User: Here is the target, the Fe-S cluster assembly protein HesB: MLTLTENASTIVKTLVDQTEVGDDAGLRFSQEDPSAGALTVTTAEQPVPGDAVVESDGAKVFLDETAAVALGDQVLDANVDQSGAVQFSIIPSAAPTA
And here is the starting antibody Fv: VH: QVQLQQSGAELVKPGASVKLSCKASGYTGPTNLLYWVKQRPGQGLEWIGEINVYTGKTNFNEKFKSKATLTVDKSSSTAYMQLSSLTSEDSAVYYCTRGLFFLYWGQGTLVTVSA VL: DIQMTQSPASLSVSVGETVTITCRASENIKRFLAWYQQKQGKSPQLLVYAASSLMDGVPSRFSGSGSGTQYSLKINSLQSEDFGSYYCQHLYSRPLTFGGGTKLEIK

Folding the sequences together gives this model.
Amino acid sequence: MLTLTENASTIVKTLVDQTEVGDDAGLRFSQEDPSAGALTVTTAEQPVPGDAVVESDGAKVFLDETAAVALGDQVLDANVDQSGAVQFSIIPSAAPTA
Amino acid sequence: QVQLQQSGAELVKPGASVKLSCKASGYTGPTNLLYWVKQRPGQGLEWIGEINVYTGKTNFNEKFKSKATLTVDKSSSTAYMQLSSLTSEDSAVYYCTRGLFFLYWGQGTLVTVSA
Amino acid sequence: DIQMTQSPASLSVSVGETVTITCRASENIKRFLAWYQQKQGKSPQLLVYAASSLMDGVPSRFSGSGSGTQYSLKINSLQSEDFGSYYCQHLYSRPLTFGGGTKLEIK
Repeated sequence: MLTLTENASTIVKTLVDQTEVGDDAGLRFSQEDPSAGALTVTTAEQPVPGDAVVESDGAKVFLDETAAVALGDQVLDANVDQSGAVQFSIIPSAAPTA
Repeated sequence: QVQLQQSGAELVKPGASVKLSCKASGYTGPTNLLYWVKQRPGQGLEWIGEINVYTGKTNFNEKFKSKATLTVDKSSSTAYMQLSSLTSEDSAVYYCTRGLFFLYWGQGTLVTVSA
Repeated sequence: DIQMTQSPASLSVSVGETVTITCRASENIKRFLAWYQQKQGKSPQLLVYAASSLMDGVPSRFSGSGSGTQYSLKINSLQSEDFGSYYCQHLYSRPLTFGGGTKLEIK
């Protein structure tokens, strides 16, 4: 099961909260084209049926089947760059950076 | 580059209303909320409230709920805050701010309420 | 409402000294905390988000720390450009309240 660093939990919850999509809202990771190798990230009001759901400190992350396999038991980290954009990163099962 | 351009200083009489503007340019970030913050001279920051610039929905600090009205004009990318029934307690600099963790700030608008 | 108690309210220090500013939240805010710097006559600027993450371009002499209800901003080897006011803010729940501020003055 994917886990989130504390930094990622804070950023995801703040991001979803500031979109005002609802109390069940989360950040959804999906991979429509596995050959592309990239994950699509969107805000979602609720998980799609069949999504894996990860909760951490009020942050909700939804993973479609392909994304759940691709991310596995890794750790999601995040930061905010100078443009104000969120940058997500995946690290092996190691201590979260803070 | 993101800029939040606020309207100019206001000198107003007690009991009047004033409407402040905040025009956004260059924002491409993921969040929809624009916030307003009050700072009285020589004092700290107070969160007034927020508006979703896409939907127009608002949330307020209860202290300001009857004082401030927030609106947005999407066609001009301009948010507005109207302050009503002005008293000397309303004399302050008012900031608009946007972005995750209040990343971007306008330059502030000084409102002076004087008889 | 969550109250943010920031201390000290003011501090007079010399260039080169190390300063610690603290914020205490009345409830657990789970690291939903930011720090801002405001120089005289300017708008606040974000320094630290998520309690400990520095914004790009912020000098490494700044560091944020803390969890639960207790948070700190530390400035090592103060420079002349670091004088001004500092504010914490929680982003855990509405209202998104600020600490009372810390005015950092040159001695």
Where do they meet?

Model: The site centers on HesB's helix from E6 to T19, along with the following loop and the stretch around V80. Numbering is sequential along each chain. Antibody residues are marked VH or VL, and unmarked residues are the target's. All structures and binding effects here come from computation, not experiment.

User: What does VL A50H+S53L+R94N do? VL A50 rests on T10, VL S53 hydrogen-bonds to N7, and VL R94 forms a salt bridge with D17.

Model: This mutant is predicted to impair binding, so the starting design remains the incumbent, the best so far. No reliable pose emerges, but leucine cannot keep serine's hydrogen bond, nor asparagine the salt bridge.

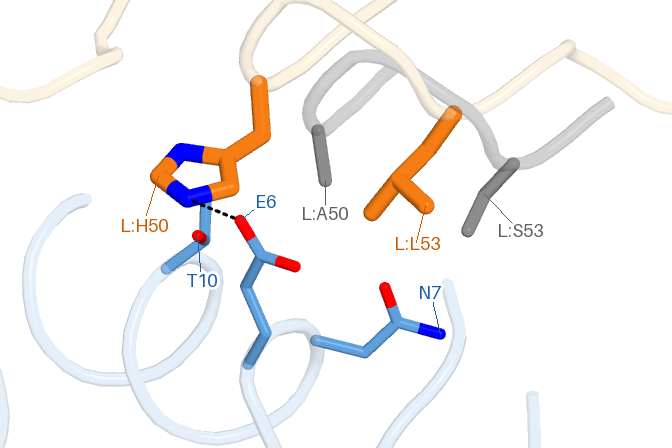
VL A50H and S53L near E6, N7 and T10, with old side chains gray, new ones orange and target residues blue. Here and below, any dashes link polar atoms that lie close in one sampled model; a bond that most other predictions lack is treated as absent in the text.

User: How about VH N32P+G56D+K57R? VH N32 makes a backbone hydrogen bond with Q18, VH G56 has no steady contact, and VH K57 grazes E20.

Model: The combination is predicted to be damaging and is dropped. Its placement is uncertain, though proline may bend CDR-H1 away from Q18.

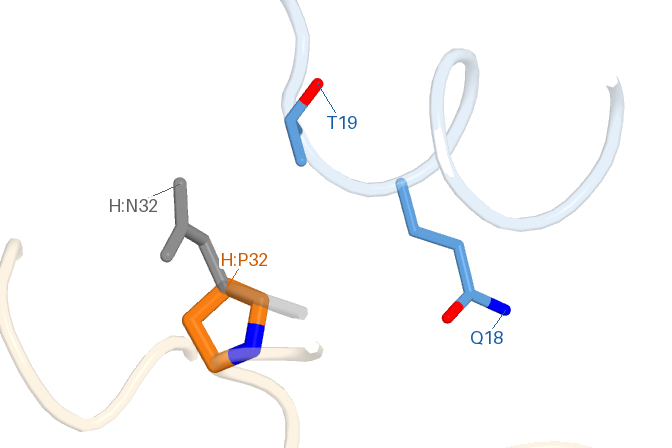
VH N32P beside Q18 and T19.

User: And VH Y35E+G99L+F101T? VH Y35 hydrogen-bonds to Q18, VH G99 brushes it, and VH F101 packs against T10, I11, T14 and V80.

Model: It is predicted to impair binding severely, with no dependable pose, and is discarded. Threonine probably cannot cover the surface that phenylalanine does, and the other edits may disturb the fit around Q18.

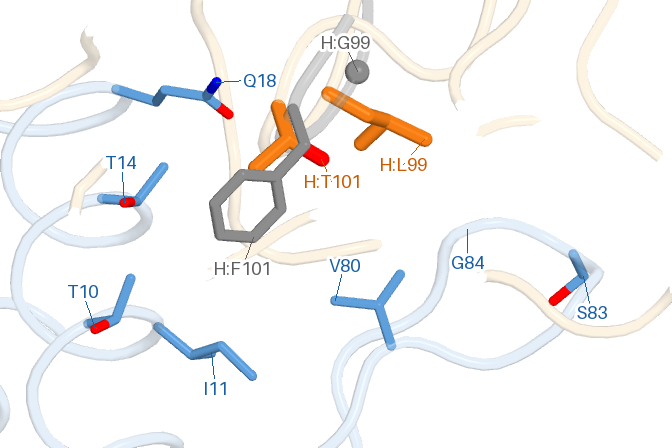
VH F101T and G99L among T10, I11, T14, Q18 and V80.

User: What about VH N32Q+VL Y49R? VH N32 has that bond to Q18, while the framework residue VL Y49 lies against I11, N79 and V80 and hydrogen-bonds to V80's backbone.

Model: The pair is predicted to be damaging, so the incumbent stays. The geometry is unresolved, but a charged side chain plausibly suits the hydrophobic I11 and V80 less than an aromatic ring does.

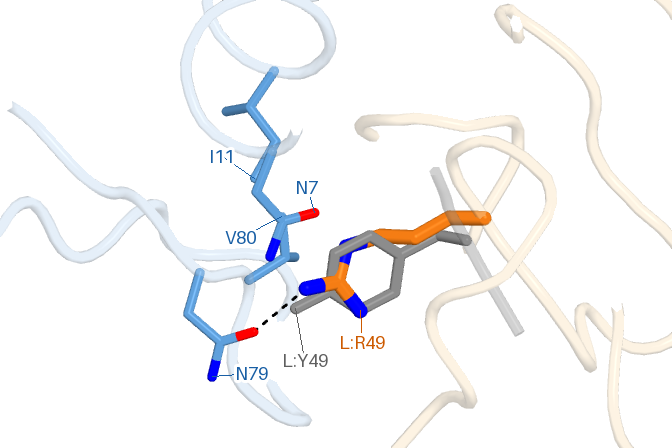
VL Y49R near N7, I11, N79 and V80.

User: Take VH N59D+L100T. VH N59 just reaches E20, and VH L100 sits against T14 and L15.

Model: These edits are predicted to be highly damaging and are not kept. Lacking a trustworthy pose, one can only infer that threonine fills leucine's space poorly, or that aspartate repels E20.

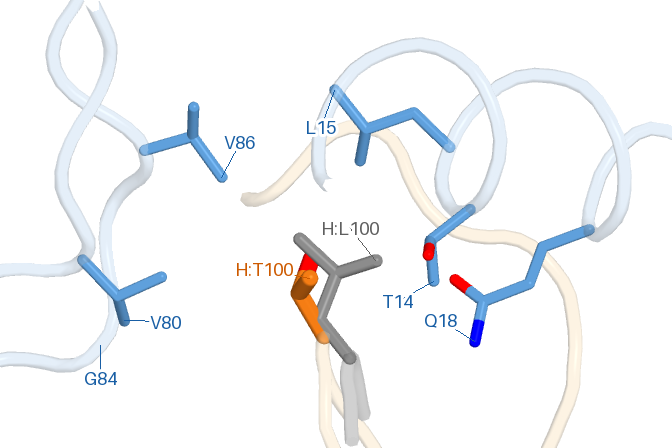
VH L100T near T14, L15, Q18 and V80.

User: What happens with VH N52K+L103E+VL Y49D? VH N52 hydrogen-bonds to E20, VH L103 skims S83 and G84, and VL Y49 covers I11, N79 and V80.

Model: The mutant is predicted to impair binding greatly and is set aside. It has no convincing pose. Replacing the VL Y49 ring with a charge is again a suspect, as is adding acids against an already acidic target.

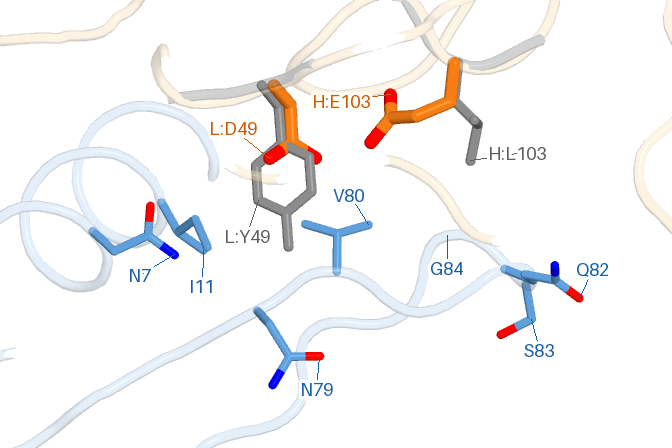
VL Y49D and VH L103E, overlaid on the incumbent's pose, near I11, V80, S83 and G84.

User: And VH P30M+T31I? In CDR-H1, VH P30 touches L15 and VH T31 touches Q18.

Model: This pair is predicted to be strongly advantageous and becomes the incumbent. VH M30 keeps L15 and reaches T43, while VH I31 contacts both L15 and Q18. The backbones of VH L33 and VH G99 gain hydrogen bonds to Q18, and VH Y35 now packs against it. Larger hydrophobic side chains likely cover L15 better and settle the loop, though the edits' shares cannot be separated.

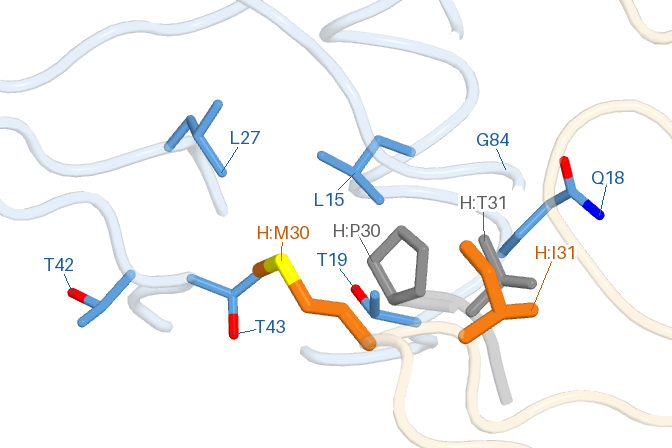
VH P30M and T31I near L15, Q18, T19 and T43.

User: What of VH N32R+L33N+Y54R? VH N32 now bonds to the backbones of Q18 and T19. VH L33 bonds to Q18's backbone and leans on Q18 and E20. VH Y54 has no stable contact.

Model: Together they are predicted to improve binding greatly, giving a new incumbent that keeps the earlier pair too. VH R32 forms a salt bridge with E20, VH N33 adds a hydrogen bond to D17's backbone, and both retain their backbone bonds to Q18. VH R54 only grazes E45.

Elsewhere, VH N52 switches from E20 to T19's backbone, VH M30 gains T42, and VH K57 meets V21. VH E50 no longer sits close to the like-charged E20, while VL R94 loses its salt bridge. Better charge and hydrogen-bond matching at the helix's end probably explains the net gain.

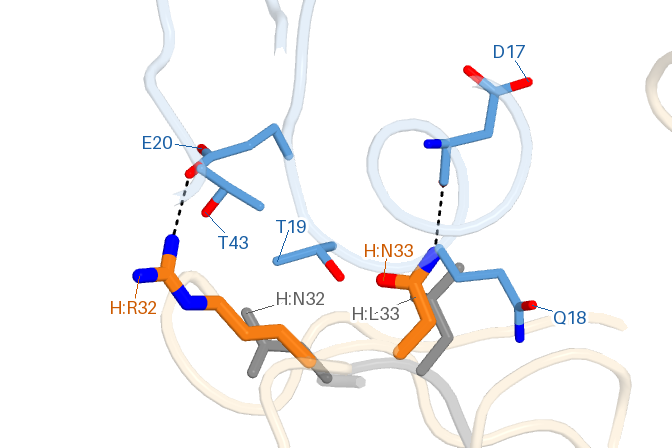
VH L33N and N32R near D17, Q18, T19 and E20.

User: How does VH L100V+VL K30R+L33V fare? VH L100 now contacts T14, L15 and V80, VL K30 brushes T10, and VL L33 has no steady contact.

Model: It is predicted to be damaging, leaving the incumbent in place. VH V100 touches V80 and V86 but loses T14 and L15, and VH F101 loses I11. VL R30 gains a salt bridge with D57, while VL V33 makes no lasting contact. The weakened grip on the helix seems to outweigh the new bridge.

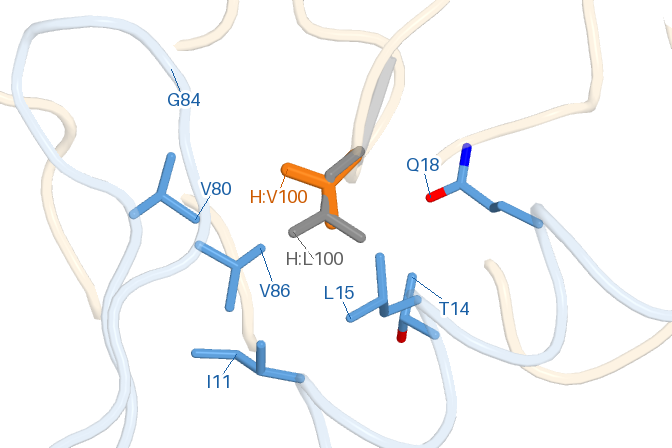
VH L100V among T14, L15, V80 and V86.

User: And VH G99Q+L100Q+VL A50Y? VH G99's backbone bonds to Q18, VH L100 lies on T14, L15 and V80, and VL A50 on T10.

Model: This set is predicted to impair binding sharply and is dropped. No pose is credible. The glycine and alanine sites may lack room, and glutamine is a polar substitute on a largely hydrophobic patch.

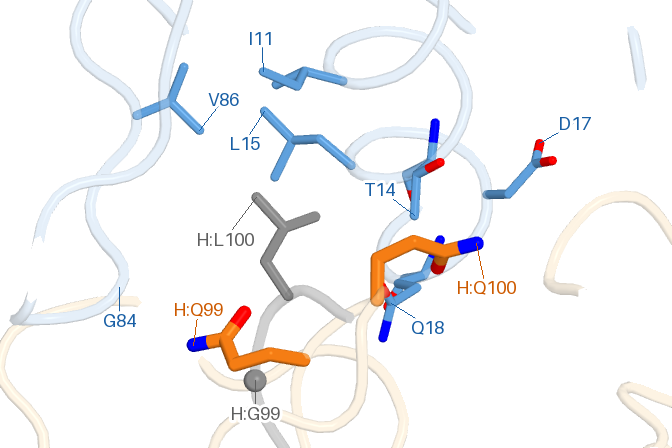
VH L100Q and G99Q, overlaid on the incumbent's pose, near T14, L15 and Q18.

User: What about VH G99D+F101I+VL A50K? VH G99 and VL A50 are as before, and VH F101 packs on I11, T14 and V80, its backbone bonding to Q18.

Model: The mutant is predicted to be very damaging and is discarded. It cannot be placed reliably. Crowding at the small residues is again possible, and isoleucine may not replace the flat ring.

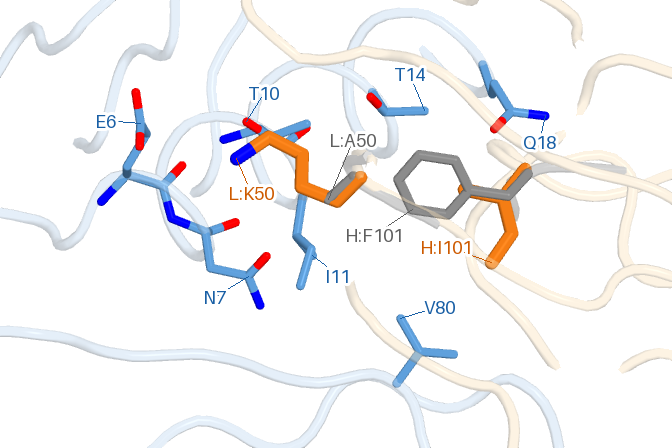
VH F101I and VL A50K, overlaid on the incumbent's pose, near T10, I11, T14 and V80.

User: Consider VH L100V+VL K30R without the VL L33 edit. Again the leucine contacts T14, L15 and V80, and the lysine brushes T10.

Model: That is predicted to impair binding severely, so the incumbent holds. VH V100 keeps only V80, although VL R30 again pairs with D57. Lost helix packing is the likely cost. The contacts do not clearly explain why the drop is milder with VL L33V included.

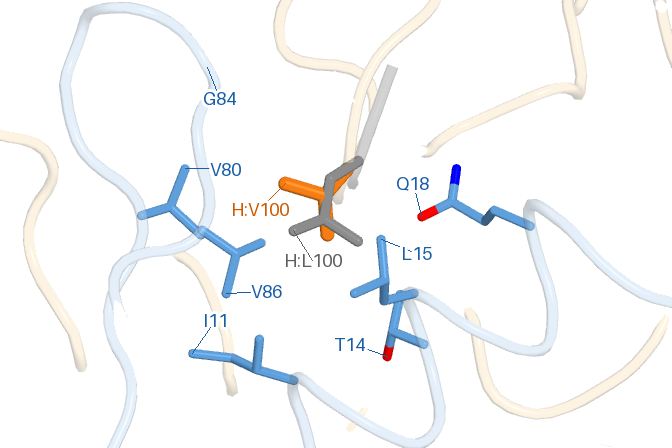
VH L100V near T14, L15 and V80.

User: And VH L100V+VL Y92D? The same leucine is replaced, and VL Y92 has no steady contact.

Model: This pairing is predicted to be damaging and is not kept. VH V100 touches V80 and V86, and VL D92 finds no partner. Valine is never tested alone, but it loses T14 and L15 every time, suggesting it is too short.

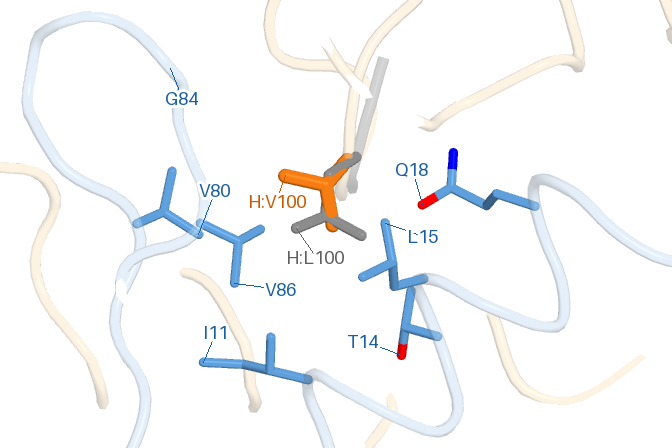
VH L100V near L15, V80 and V86.

User: What does VH M30P+R32Q+N33L do? VH M30 contacts L15, T42 and T43 and bonds to T19 through its backbone. VH R32 pairs with E20, and VH N33 bonds to the backbones of D17 and Q18.

Model: It is predicted to impair binding heavily, and the incumbent stands. VH P30 touches only T19. VH Q32 keeps its Q18 bond but lacks the salt bridge, and VH L33 packs on Q18 and E20 without those hydrogen bonds. VH I31 also loses L15. This partial reversal suggests the CDR-H1 contacts support one another.

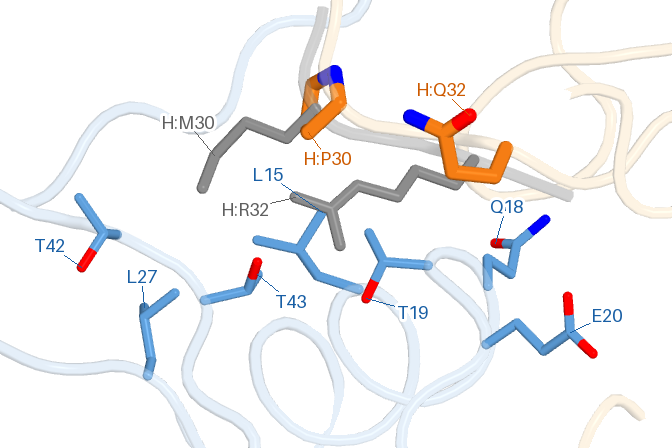
VH M30P and R32Q near L15, T19, E20 and T43.

User: How about VH Y35F+L100F+VL D56G? VH Y35 hydrogen-bonds to Q18, VH L100 contacts T14, L15 and V80, and VL D56 rests on Q82 and bonds to its backbone.

Model: The three are predicted to be highly damaging and are dropped. VH F100 adds I11 and V86, but VH F35 loses the hydrogen bond and VL G56 scarcely reaches Q82. VH N33's bond to D17, VH G99's bond to Q18 and VH F101's contact with I11 also vanish. The bulkier ring may displace its neighbors, though the deleted polar groups could matter as much.

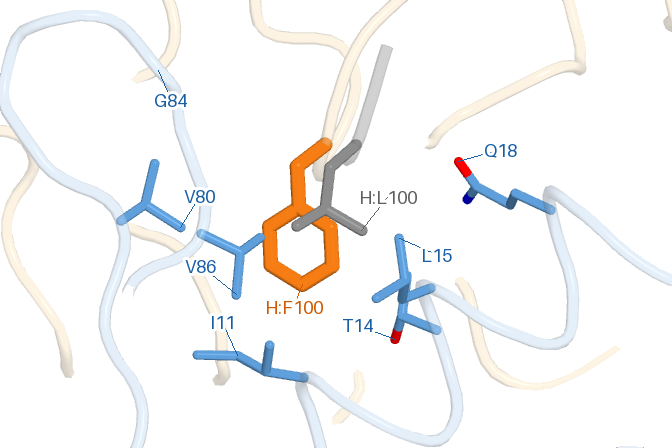
VH L100F among I11, T14, L15, V80 and V86.

User: And VH R32P+VL F32W? VH R32 engages Q18, T19 and E20, while VL F32 lies against T10 and K13.

Model: This mutant is predicted to impair binding greatly, so the incumbent is unchanged. No firm pose emerges. Proline cannot form the salt bridge and may distort the loop, and tryptophan may crowd the helix.

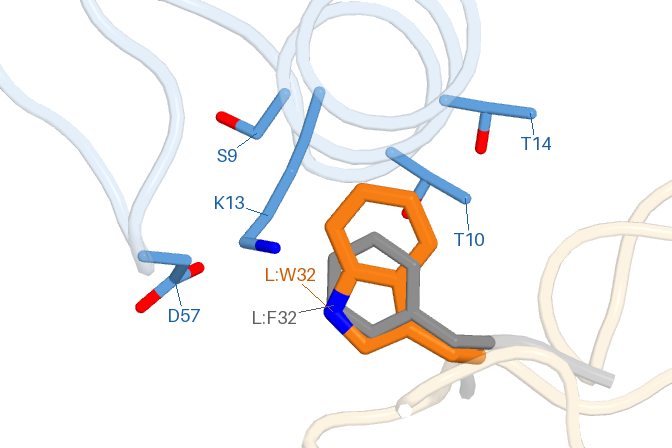
VL F32W near S9, T10, K13 and T14.

User: Which design is best overall?

Model: The one carrying VH P30M+T31I+N32R+L33N+Y54R, which is predicted to bind far better than the start and has a confidently modelled interface: VH: QVQLQQSGAELVKPGASVKLSCKASGYTGMIRNLYWVKQRPGQGLEWIGEINVRTGKTNFNEKFKSKATLTVDKSSSTAYMQLSSLTSEDSAVYYCTRGLFFLYWGQGTLVTVSA VL: DIQMTQSPASLSVSVGETVTITCRASENIKRFLAWYQQKQGKSPQLLVYAASSLMDGVPSRFSGSGSGTQYSLKINSLQSEDFGSYYCQHLYSRPLTFGGGTKLEIK

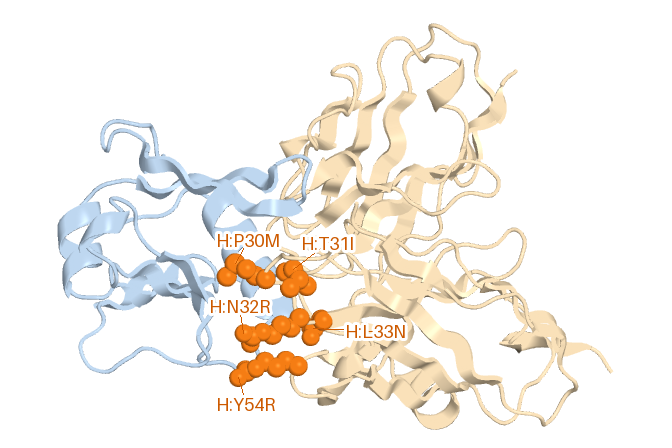
The final complex, with the target pale blue, the antibody pale orange and side chains that differ from the start as orange spheres.

User: So what does this target want from a binder?

Model: The predictions favor hydrophobic cover along the helix and polar partners at its end. Methionine at VH 30 and isoleucine at VH 31 cover L15. Arginine at VH 32 meets E20, and asparagine at VH 33 bonds to D17's backbone. Q18 is the hub, held by CDR-H1 and CDR-H3 backbones and by VH Y35.

The patch formed by I11, T14, L15 and V80 suits leucine at VH 100 and aromatic rings at VH 101 and VL 49. Small residues appear preferable at VH 99 and VL 50, while VL R31, VL S53 and VL D56 supply polar contacts to E6, N7 and Q82.

The predictions disfavor proline at VH 30 or 32, charge at VL 49, smaller, polar or bulkier replacements for VH L100, and trading helix packing for a peripheral salt bridge. Because every mutant combines edits, these single-position preferences remain inferences.